The target is a D-isomer specific 2-hydroxyacid dehydrogenase catalytic domain-containing protein from Bacteria, shown here as a stretch that may be one domain of it. Enzymes of this family interconvert 2-hydroxy acids and 2-keto acids, using a nicotinamide cofactor.

Target sequence: MTKEKQVSFPKDKIKILLLENIHPDAVALLHGEGFVVESLPKSLGEDELCEKMKDVSILGIRSKTEVTKKVLENAPRLMAIGAFCIGVNQIDLAECAKRGAAVFNAPFSNTRSVSASSATAT

The binder is a 69-residue miniprotein, and each edit below is tried on the best design so far, called the current lead. The first lead is the starting design.

Starting binder: NDLSEDEVQLFRIIIRIFMKAPSARDMREAIREFQEKHGGRFQFNFPGSEEEEEEKVEIIIRKIRRLRQ

The site on the target is mostly greasy. Helix residues L18, A26, L29 and L30 line one side, strand residues I58, A80 and F104 lie among them, and F35, M79 and F84 come from loops. Nearby, A97, R99, G100 and A101 form a small-residue stretch with exposed backbone. Charged and polar spots such as H23, R62 and K11 dot the rim.

The binder meets this surface with helix 1 (roughly positions 2 to 20), a short strand (43 to 45) with its flanking loops, and helix 3 (from about 56 onward). Its F34, on helix 2, adds a touch on the target's F104. Everything here is computed, not measured: a model generates the interfaces, and scoring them gives the predicted effects on binding.

## Trial 1: position 15

Let's talk about I to V at position 15. It is predicted to leave binding to the target about the same, so the current lead stays as it is.

Position 15 sits on the binder's helix 1. The lead's isoleucine rests against the target's L30 and F35; the valine keeps F35 but lets go of L30. Valine is a slightly smaller version of the same greasy side chain, which probably explains why so little changes.

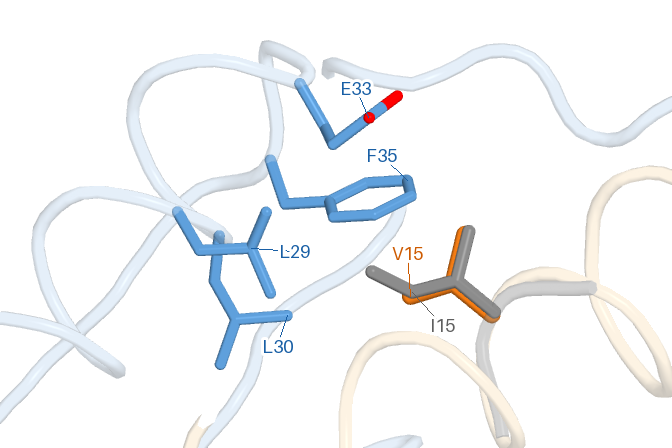
Close-up of the I to V edit at binder position 15, with the old side chain in gray, the new one in orange, and target residues L29, L30, E33 and F35 in blue. In every panel, a dashed line is a polar contact in that particular model; the description keeps to bonds found in a majority of the models.

## Trial 2: position 11

In the F to Y variant at position 11, the predicted bond with the target is weaker than in the current lead, which is kept.

This residue lies in the middle of helix 1, where F11 fills a greasy pocket formed by the target's L18, A26, L30, I58 and F84. Y11 still meets L18, L30 and F84, and its side chain gains a hydrogen bond to the backbone of the target's G82. It loses A26 and I58, however. A likely reading is that a polar hydroxyl suits this greasy pocket poorly, and that one new hydrogen bond doesn't make up for it.

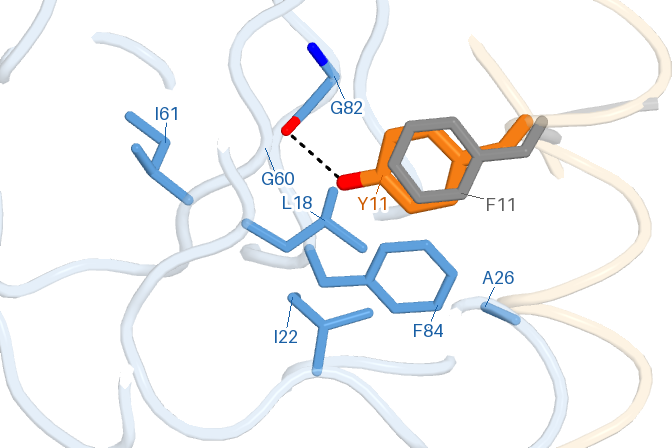
Close-up of the F to Y edit at binder position 11, with target residues L18, I22, A26, G60, I61, G82 and F84.

## Trial 3: positions 7, 11, 18 and 42

E to H at position 7, F to V at position 11, F to W at position 18 and F to V at position 42: the predicted call is far worse. The current lead stands.

In the lead, E7 forms a salt bridge with the target's R62, and its side chain hydrogen-bonds to the backbone of H23. F11 fills the greasy pocket, F18 lies against the target's A80, A102 and F104, and F42, in a loop, touches A106. The model can't place the new side chains reliably, so their contacts can't be described. One plausible cost is the loss of E7's negative charge opposite R62, but four edits arrive together and none can be singled out.

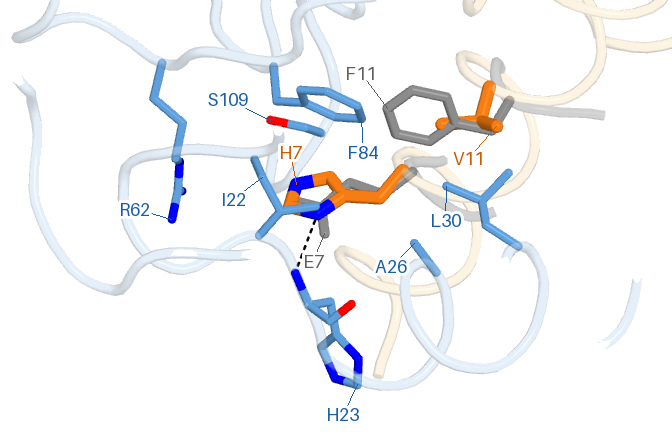
Close-up of the E to H edit at binder position 7 and the F to V edit at position 11, with target residues I22, H23, A26, L30, R62, F84 and S109.

## Trial 4: position 11 again

F to E at position 11, within the binding region of the binder, is predicted to disfavor binding to the target strongly. The current lead is unchanged.

This edit stands alone, so the result belongs to position 11. The phenylalanine's neighbors on the target, L18, A26, L30, I58 and F84, are all nonpolar, and none offers a partner for a negative charge. Glutamate's charge is therefore the probable problem. The variant's pose is too uncertain to show where E11 ends up.

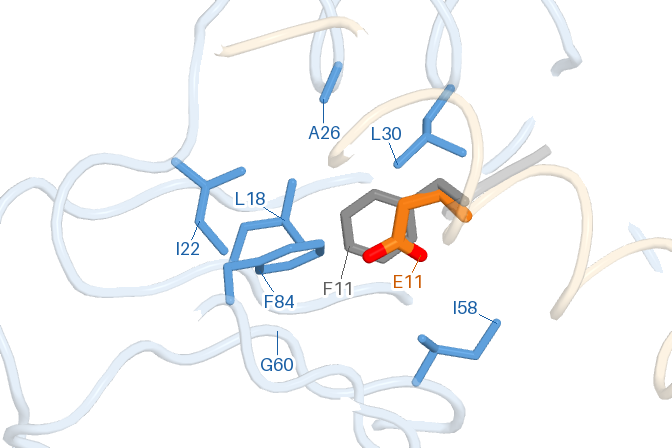
Close-up of the F to E edit at binder position 11, with target residues L18, I22, A26, L30, I58, G60 and F84.

## Trial 5: position 19

For binding to the target, M to R at position 19 is computed to be roughly inconsequential. The current lead stays.

M19 sits toward the end of helix 1, against the target's I14, F35, I58 and M79. R19 drops all four and lies along F9 instead, with its positive charge close to the target's K11. Elsewhere the binder shifts: E7 reaches I22, V8 reaches L29 and F11 reaches G60, while F11 loses A26, I14 loses I58 and I15 loses L30. These gains and losses may roughly cancel, though the contacts alone can't prove it.

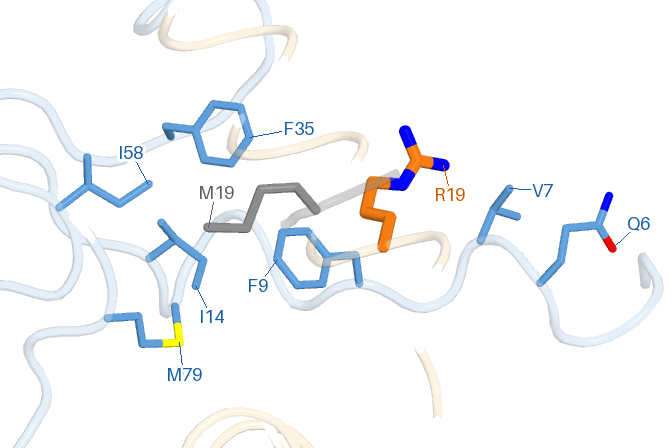
Close-up of the M to R edit at binder position 19, with target residues Q6, V7, F9, I14, F35, I58 and M79.

## Trial 6: positions 3, 6, 23 and 68

Let's talk about L to P at position 3, D to E at position 6, S to V at position 23 and R to N at position 68. Together they are predicted to hurt binding to the target, and the current lead is kept.

At the start of helix 1, L3 touches the target's S109 and N110; P3 keeps only N110. D6 rests on S109, while E6 merely grazes F84 and F108. Position 23, in a loop, has no steady contact before or after. On helix 3, R68 lies against S8 and F9, and the shorter N68 reaches only F9. The salt bridge between the binder's K20 and the target's E33 also disappears. Thinner contact at the edges is a reasonable suspect, but the edits can't be separated.

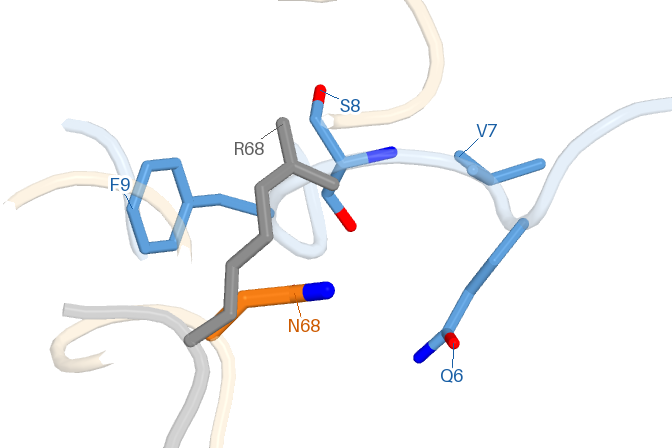
Close-up of the R to N edit at binder position 68, with target residues Q6, V7, S8 and F9.

## Trial 7: position 22

In the P to L variant at position 22, the modelled bond with the target is far weaker than in the current lead, so the lead remains.

P22 is in the loop after helix 1 and has no steady contact with the target. L22 gains little, brushing past K5. The larger changes are elsewhere: F11 loses A26, and F18 loses both A102 and F104, while Q43 gains a hydrogen bond to N105. The edit may disturb how helix 1 is held against the target, but the contacts don't show why.

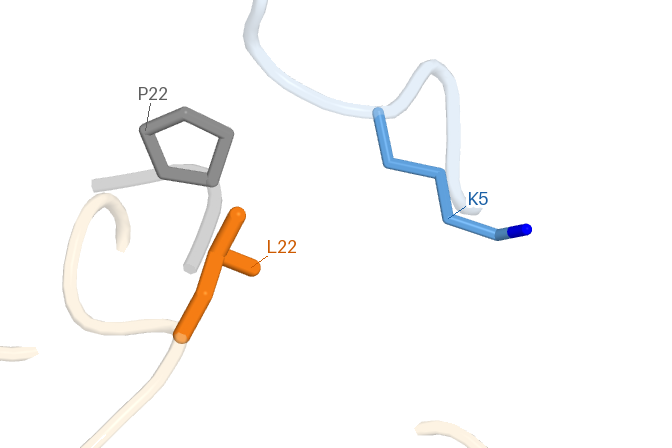
Close-up of the P to L edit at binder position 22, with the old binder laid onto the new pose and target residue K5 drawn.

## Trial 8: positions 11 and 20

F to A at position 11 with K to F at position 20: the predicted call is far worse. The current lead stays in place.

F11 is again the residue in the greasy pocket, and alanine is much too small to fill the same space. K20, at the end of helix 1, gives up its salt bridge with the target's E33 when it becomes phenylalanine. Either loss could matter. The model places neither new side chain reliably, and the pairing leaves the blame shared.

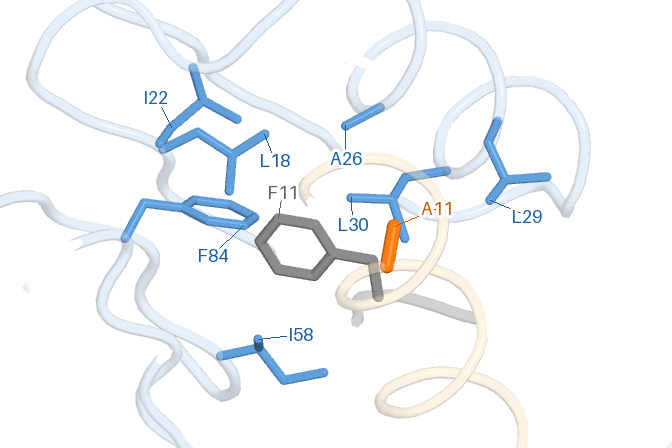
Close-up of the F to A edit at binder position 11, with target residues L18, I22, A26, L29, L30, I58 and F84.

## Trial 9: position 44

F to Y at position 44, within the binding region of the binder, is predicted to favor binding to the target by a large margin. The variant becomes the current lead.

Position 44 is the middle of the binder's strand. Both the old phenylalanine and the new tyrosine lie against the target's A102 and F104, so the aromatic ring is kept and a hydroxyl is added. Elsewhere, E7 gains I22, V8 gains L29 and F18 gains F9, while F11 loses A26, I14 loses I58 and I15 loses L30. Much the same shift accompanies the neutral edit in Trial 5, so the contacts don't account for the size of this gain.

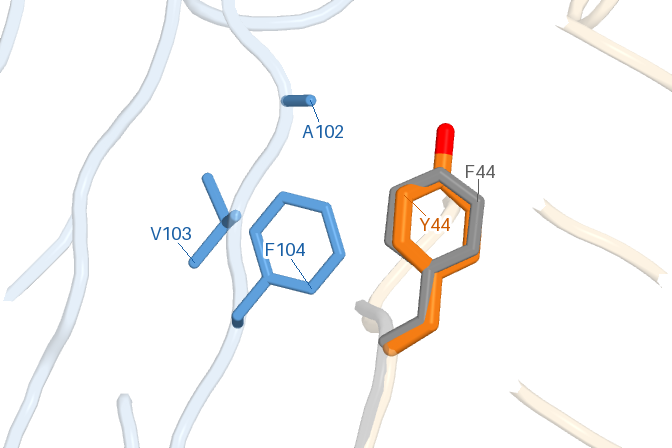
Close-up of the F to Y edit at binder position 44, with target residues A102, V103 and F104.

## Trial 10: positions 3, 7, 60 and 63

For binding to the target, the set of L to D at position 3, E to Q at position 7, I to L at position 60 and K to E at position 63 is predicted to be very harmful. The current lead is retained.

D3 picks up a salt bridge with the target's R62, but Q7 loses the one E7 had there. Q7 does keep its hydrogen bond to the backbone of H23. On helix 3, I60 lies against G100, A101 and A102, whereas L60 only skims A102. K63's side chain hydrogen-bonds to the backbones of L78, R99 and G100; E63 loses all three bonds. That last loss is a likely contributor, though four edits share the outcome.

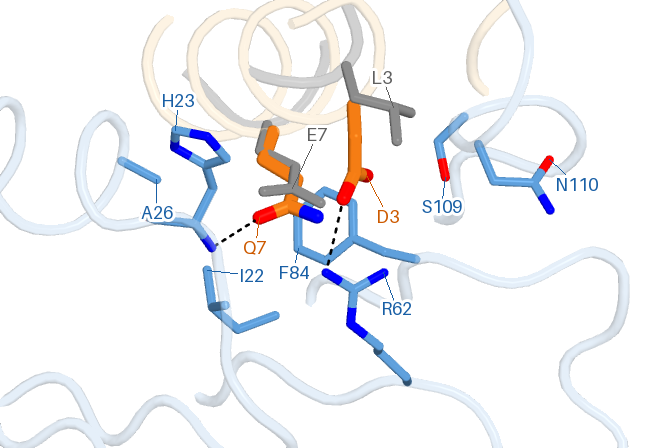
Close-up of the E to Q edit at binder position 7 and the L to D edit at position 3, with target residues I22, H23, A26, R62, F84, S109 and N110.

## Trial 11: positions 17 and 60

Let's talk about I to V at position 17 and I to Y at position 60. Together they are predicted to hurt binding to the target badly, and the current lead holds.

I17, on helix 1, touches the target's F104, and the smaller V17 has no steady contact. Y60 stays on G100 and A102 but loses A101. K63 also loses its hydrogen bond to the backbone of G100. A bulky tyrosine may fit poorly beside such small residues, but this pair can't tell us which edit does the damage.

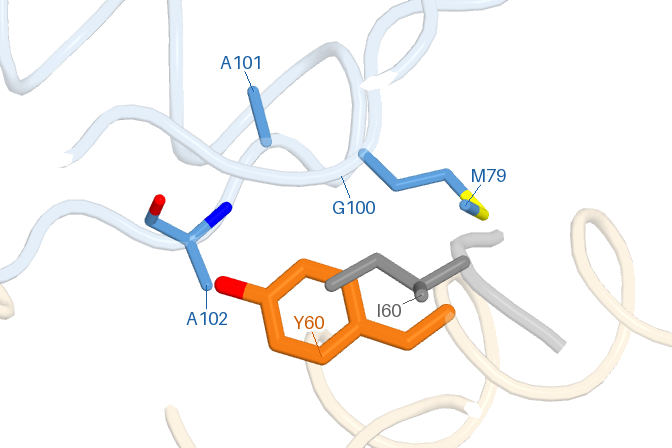
Close-up of the I to Y edit at binder position 60, with target residues M79, G100, A101 and A102.

## Trial 12: positions 2 and 56

In the variant with D to S at position 2 and K to S at position 56, the predicted bond with the target is stronger than in the current lead. It takes over as the lead.

Position 2 starts helix 1. D2 has no steady contact in this lead, and S2 just grazes the target's R112. Position 56, at the start of helix 3, changes more: K56 lies against A97 and G100, while S56 keeps A97 and adds a side-chain hydrogen bond to that residue's backbone. A small polar side chain plausibly suits this tight stretch, although the two edits aren't tested apart.

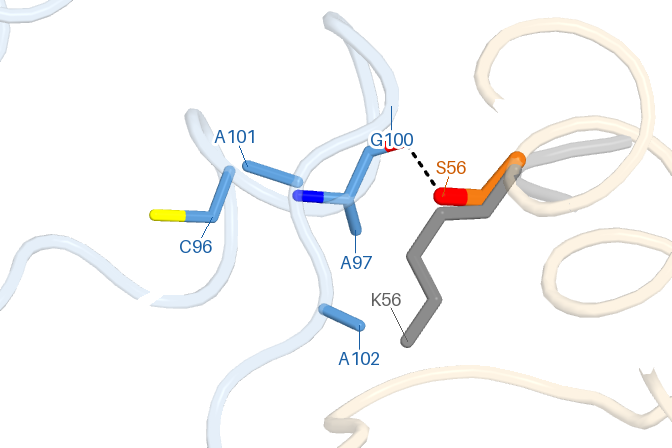
Close-up of the K to S edit at binder position 56, with target residues C96, A97, G100, A101 and A102.

## Trial 13: positions 34 and 60

F to Y at position 34 with I to M at position 60: the predicted call is far worse. The current lead stays.

F34, on helix 2, touches the target's F104, and Y34 has no steady contact. M60 keeps the isoleucine's neighbors, G100 and A102. The lost aromatic contact at position 34 may be part of the cost, but it looks small beside so large a drop, and the edits come as a pair.

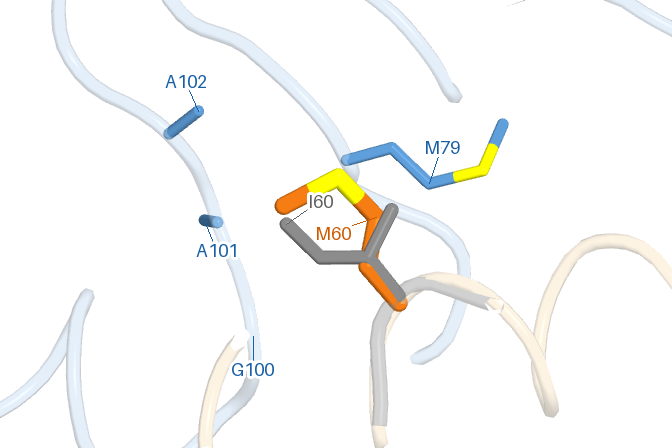
Close-up of the I to M edit at binder position 60, with target residues M79, G100, A101 and A102.

## Trial 14: positions 4 and 45

S to M at position 4 and N to H at position 45, within the binding region of the binder, are predicted to have a roughly neutral influence on binding to the target. The current lead doesn't change.

S4, on helix 1, touches the target's H23. M4 doesn't, but the neighboring E5 now does. In the strand, H45 keeps the backbone-to-backbone hydrogen bond with V103, the contacts with V88, L93 and V103, and the bond to N105. It loses only the side-chain hydrogen bond to V103's backbone. With most of the contacts preserved, a small effect is unsurprising.

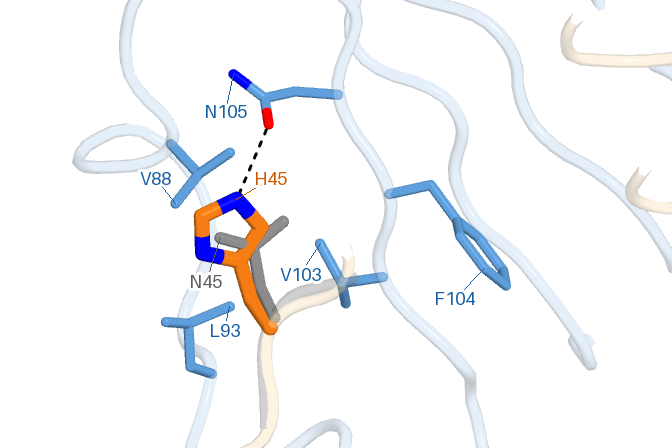
Close-up of the N to H edit at binder position 45, with target residues V88, L93, V103, F104 and N105.

## Trial 15: positions 4, 15, 18 and 19

For binding to the target, the combination of S to A at position 4, I to P at position 15, F to L at position 18 and M to F at position 19 is predicted to be beneficial. It becomes the current lead.

All four lie on helix 1. A4 still touches H23, and P15 still touches F35. L18 gives up F9 but gains I58, keeping M79 and A80. F19 changes most: where M19 meets F9 and K11 in this lead, the phenylalanine meets F9, I14, F35 and M79. A large aromatic side chain suits that greasy patch, which may help, but the gain belongs to the set.

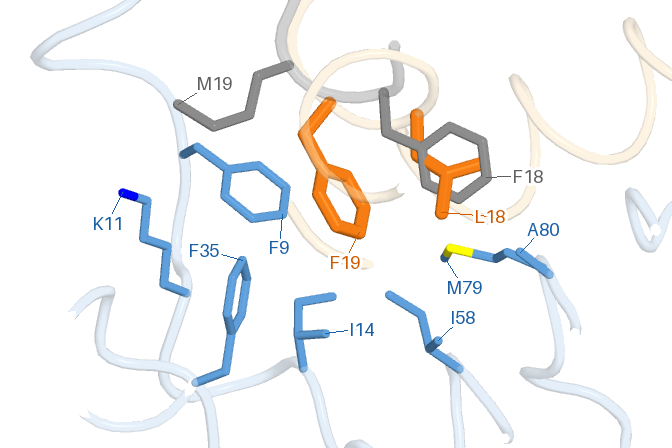
Close-up of the M to F edit at binder position 19 and the F to L edit at position 18, with target residues F9, K11, I14, F35, I58, M79 and A80.

## Trial 16: positions 6, 12, 56 and 64

Let's talk about D to F at position 6, R to I at position 12, S to W at position 56 and I to M at position 64. Together they are predicted to hurt binding to the target severely, so the current lead is kept.

The new side chains actually touch more. F6 settles on A106 and S109, I12 on L29 and L30, and W56 on A97, G100, A101 and A102. M64 stays on M79, as I64 does. But W56 loses the serine's hydrogen bond to the backbone of A97, F11 loses L30, L18 loses A80 and N45 loses V88. A bulky tryptophan may crowd the small residues there, though no single edit can be blamed.

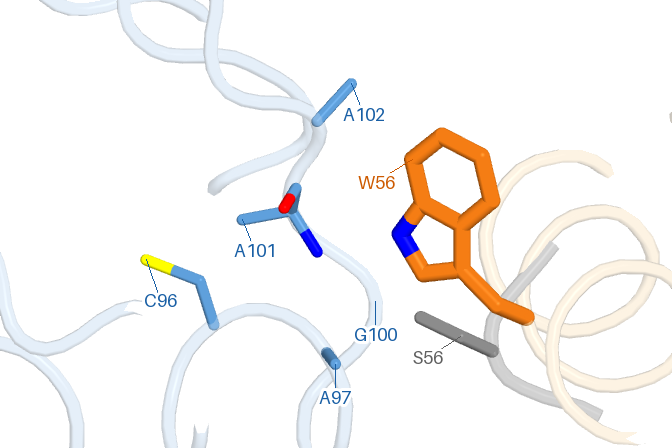
Close-up of the S to W edit at binder position 56, with target residues C96, A97, G100, A101 and A102.

## Trial 17: positions 19 and 56

In the variant with F to R at position 19 and S to K at position 56, the computed bond with the target is weaker than in the current lead, which stays.

R19 gives up I14 and M79. It keeps F9 and F35, touches V7 and K11, and gains two hydrogen bonds: its backbone bonds to S8, and its side chain bonds to the backbone of F9. K56 reaches G100 but loses the serine's hydrogen bond to A97's backbone. Trading a greasy ring for a positive charge near K11 may cost something, yet arginine in place of methionine was about neutral in Trial 5, so the cause stays open.

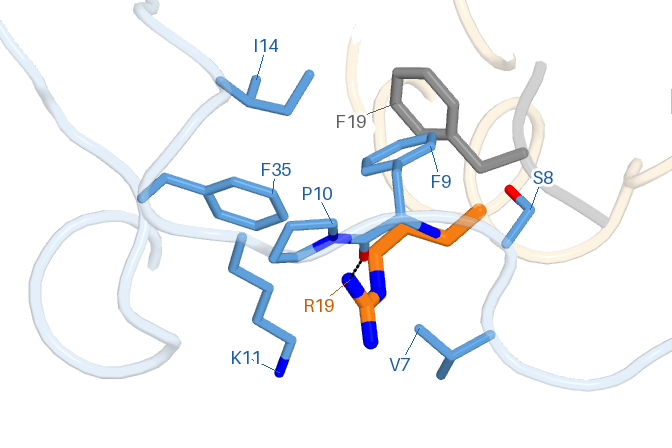
Close-up of the F to R edit at binder position 19, with target residues V7, S8, F9, P10, K11, I14 and F35.

## Trial 18: positions 11, 20, 45 and 56

F to L at position 11, K to G at position 20, N to V at position 45 and S to A at position 56: the predicted call is about no difference. The current lead remains.

L11 keeps L18, L30 and F84 but loses I22 and I58. Position 20 has no steady contact either way. V45 keeps the backbone-to-backbone bond with V103 but loses the asparagine's side-chain hydrogen bonds, and A56 keeps A97 without the serine's bond. Leucine is still large and greasy, which may be why the pocket tolerates it, though gains and losses within the set could be offsetting each other.

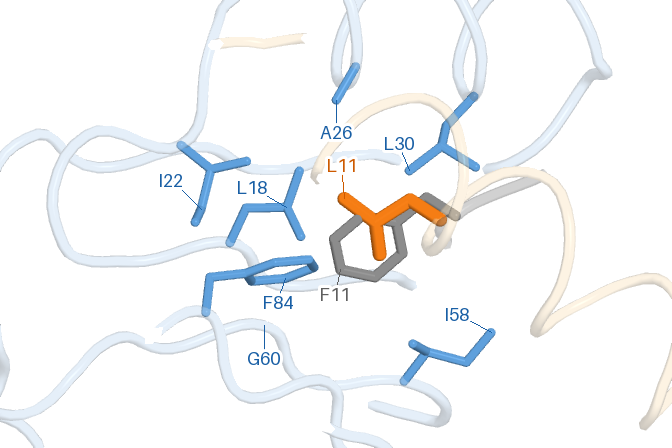
Close-up of the F to L edit at binder position 11, with target residues L18, I22, A26, L30, I58, G60 and F84.

## The design that comes out on top

The best design is the lead set in Trial 15. It differs from the starting binder by D to S at position 2, S to A at 4, I to P at 15, F to L at 18, M to F at 19, F to Y at 44 and K to S at 56. It is predicted to bind far better than the start, and its modelled interface is confident.

Final binder: NSLAEDEVQLFRIIPRILFKAPSARDMREAIREFQEKHGGRFQYNFPGSEEEEEESVEIIIRKIRRLRQ

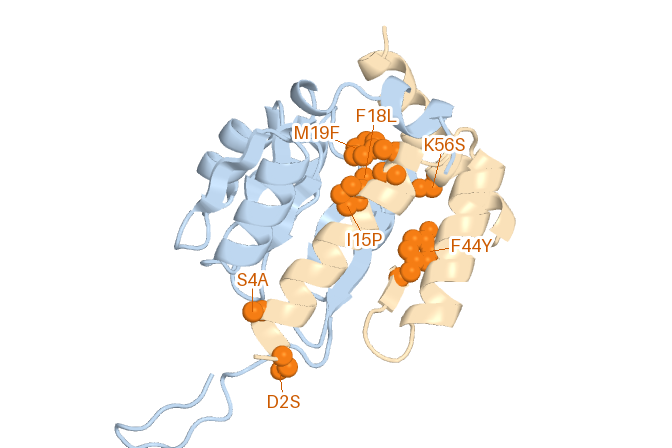
The whole final complex, with the target in pale blue, the binder in pale orange, and the side chains that differ from the start as orange spheres.

## What this target wants from a binder

The predictions favor a large, greasy side chain at binder position 11, facing the target's L18, L30, I58 and F84. Phenylalanine serves well, and leucine appears tolerable within a set. Tyrosine is worse and glutamate far worse, each tested alone. Valine and alanine appear only in sets that fare far worse.

At position 44, tyrosine is strongly favored over phenylalanine. This is the clearest single gain, even though the contacts don't explain it. Position 22 favors proline over leucine, despite having no steady contact of its own.

Elsewhere the evidence comes from combinations. Position 19 does well with phenylalanine against F9, I14, F35 and M79, while arginine ranges from neutral to part of a worse pair. Position 56, beside A97, seems to want something small: serine arrives with a gain and alanine is tolerated, but tryptophan and a return to lysine both come in losing sets. Isoleucine at position 60 is the safe choice, since leucine, tyrosine and methionine all appear in sets that fall far behind.

Keeping E7 opposite R62, and K63 where its side chain can bond to the backbones of L78, R99 and G100, also looks wise, though neither is tested alone. Position 45 is more forgiving, perhaps because its backbone pairing with V103 survives each edit.

The main things to avoid are charge in the greasy pocket and bulk beside the small residues from A97 to A102, the second with less certainty. More contacts don't guarantee a better prediction, as Trial 16 shows.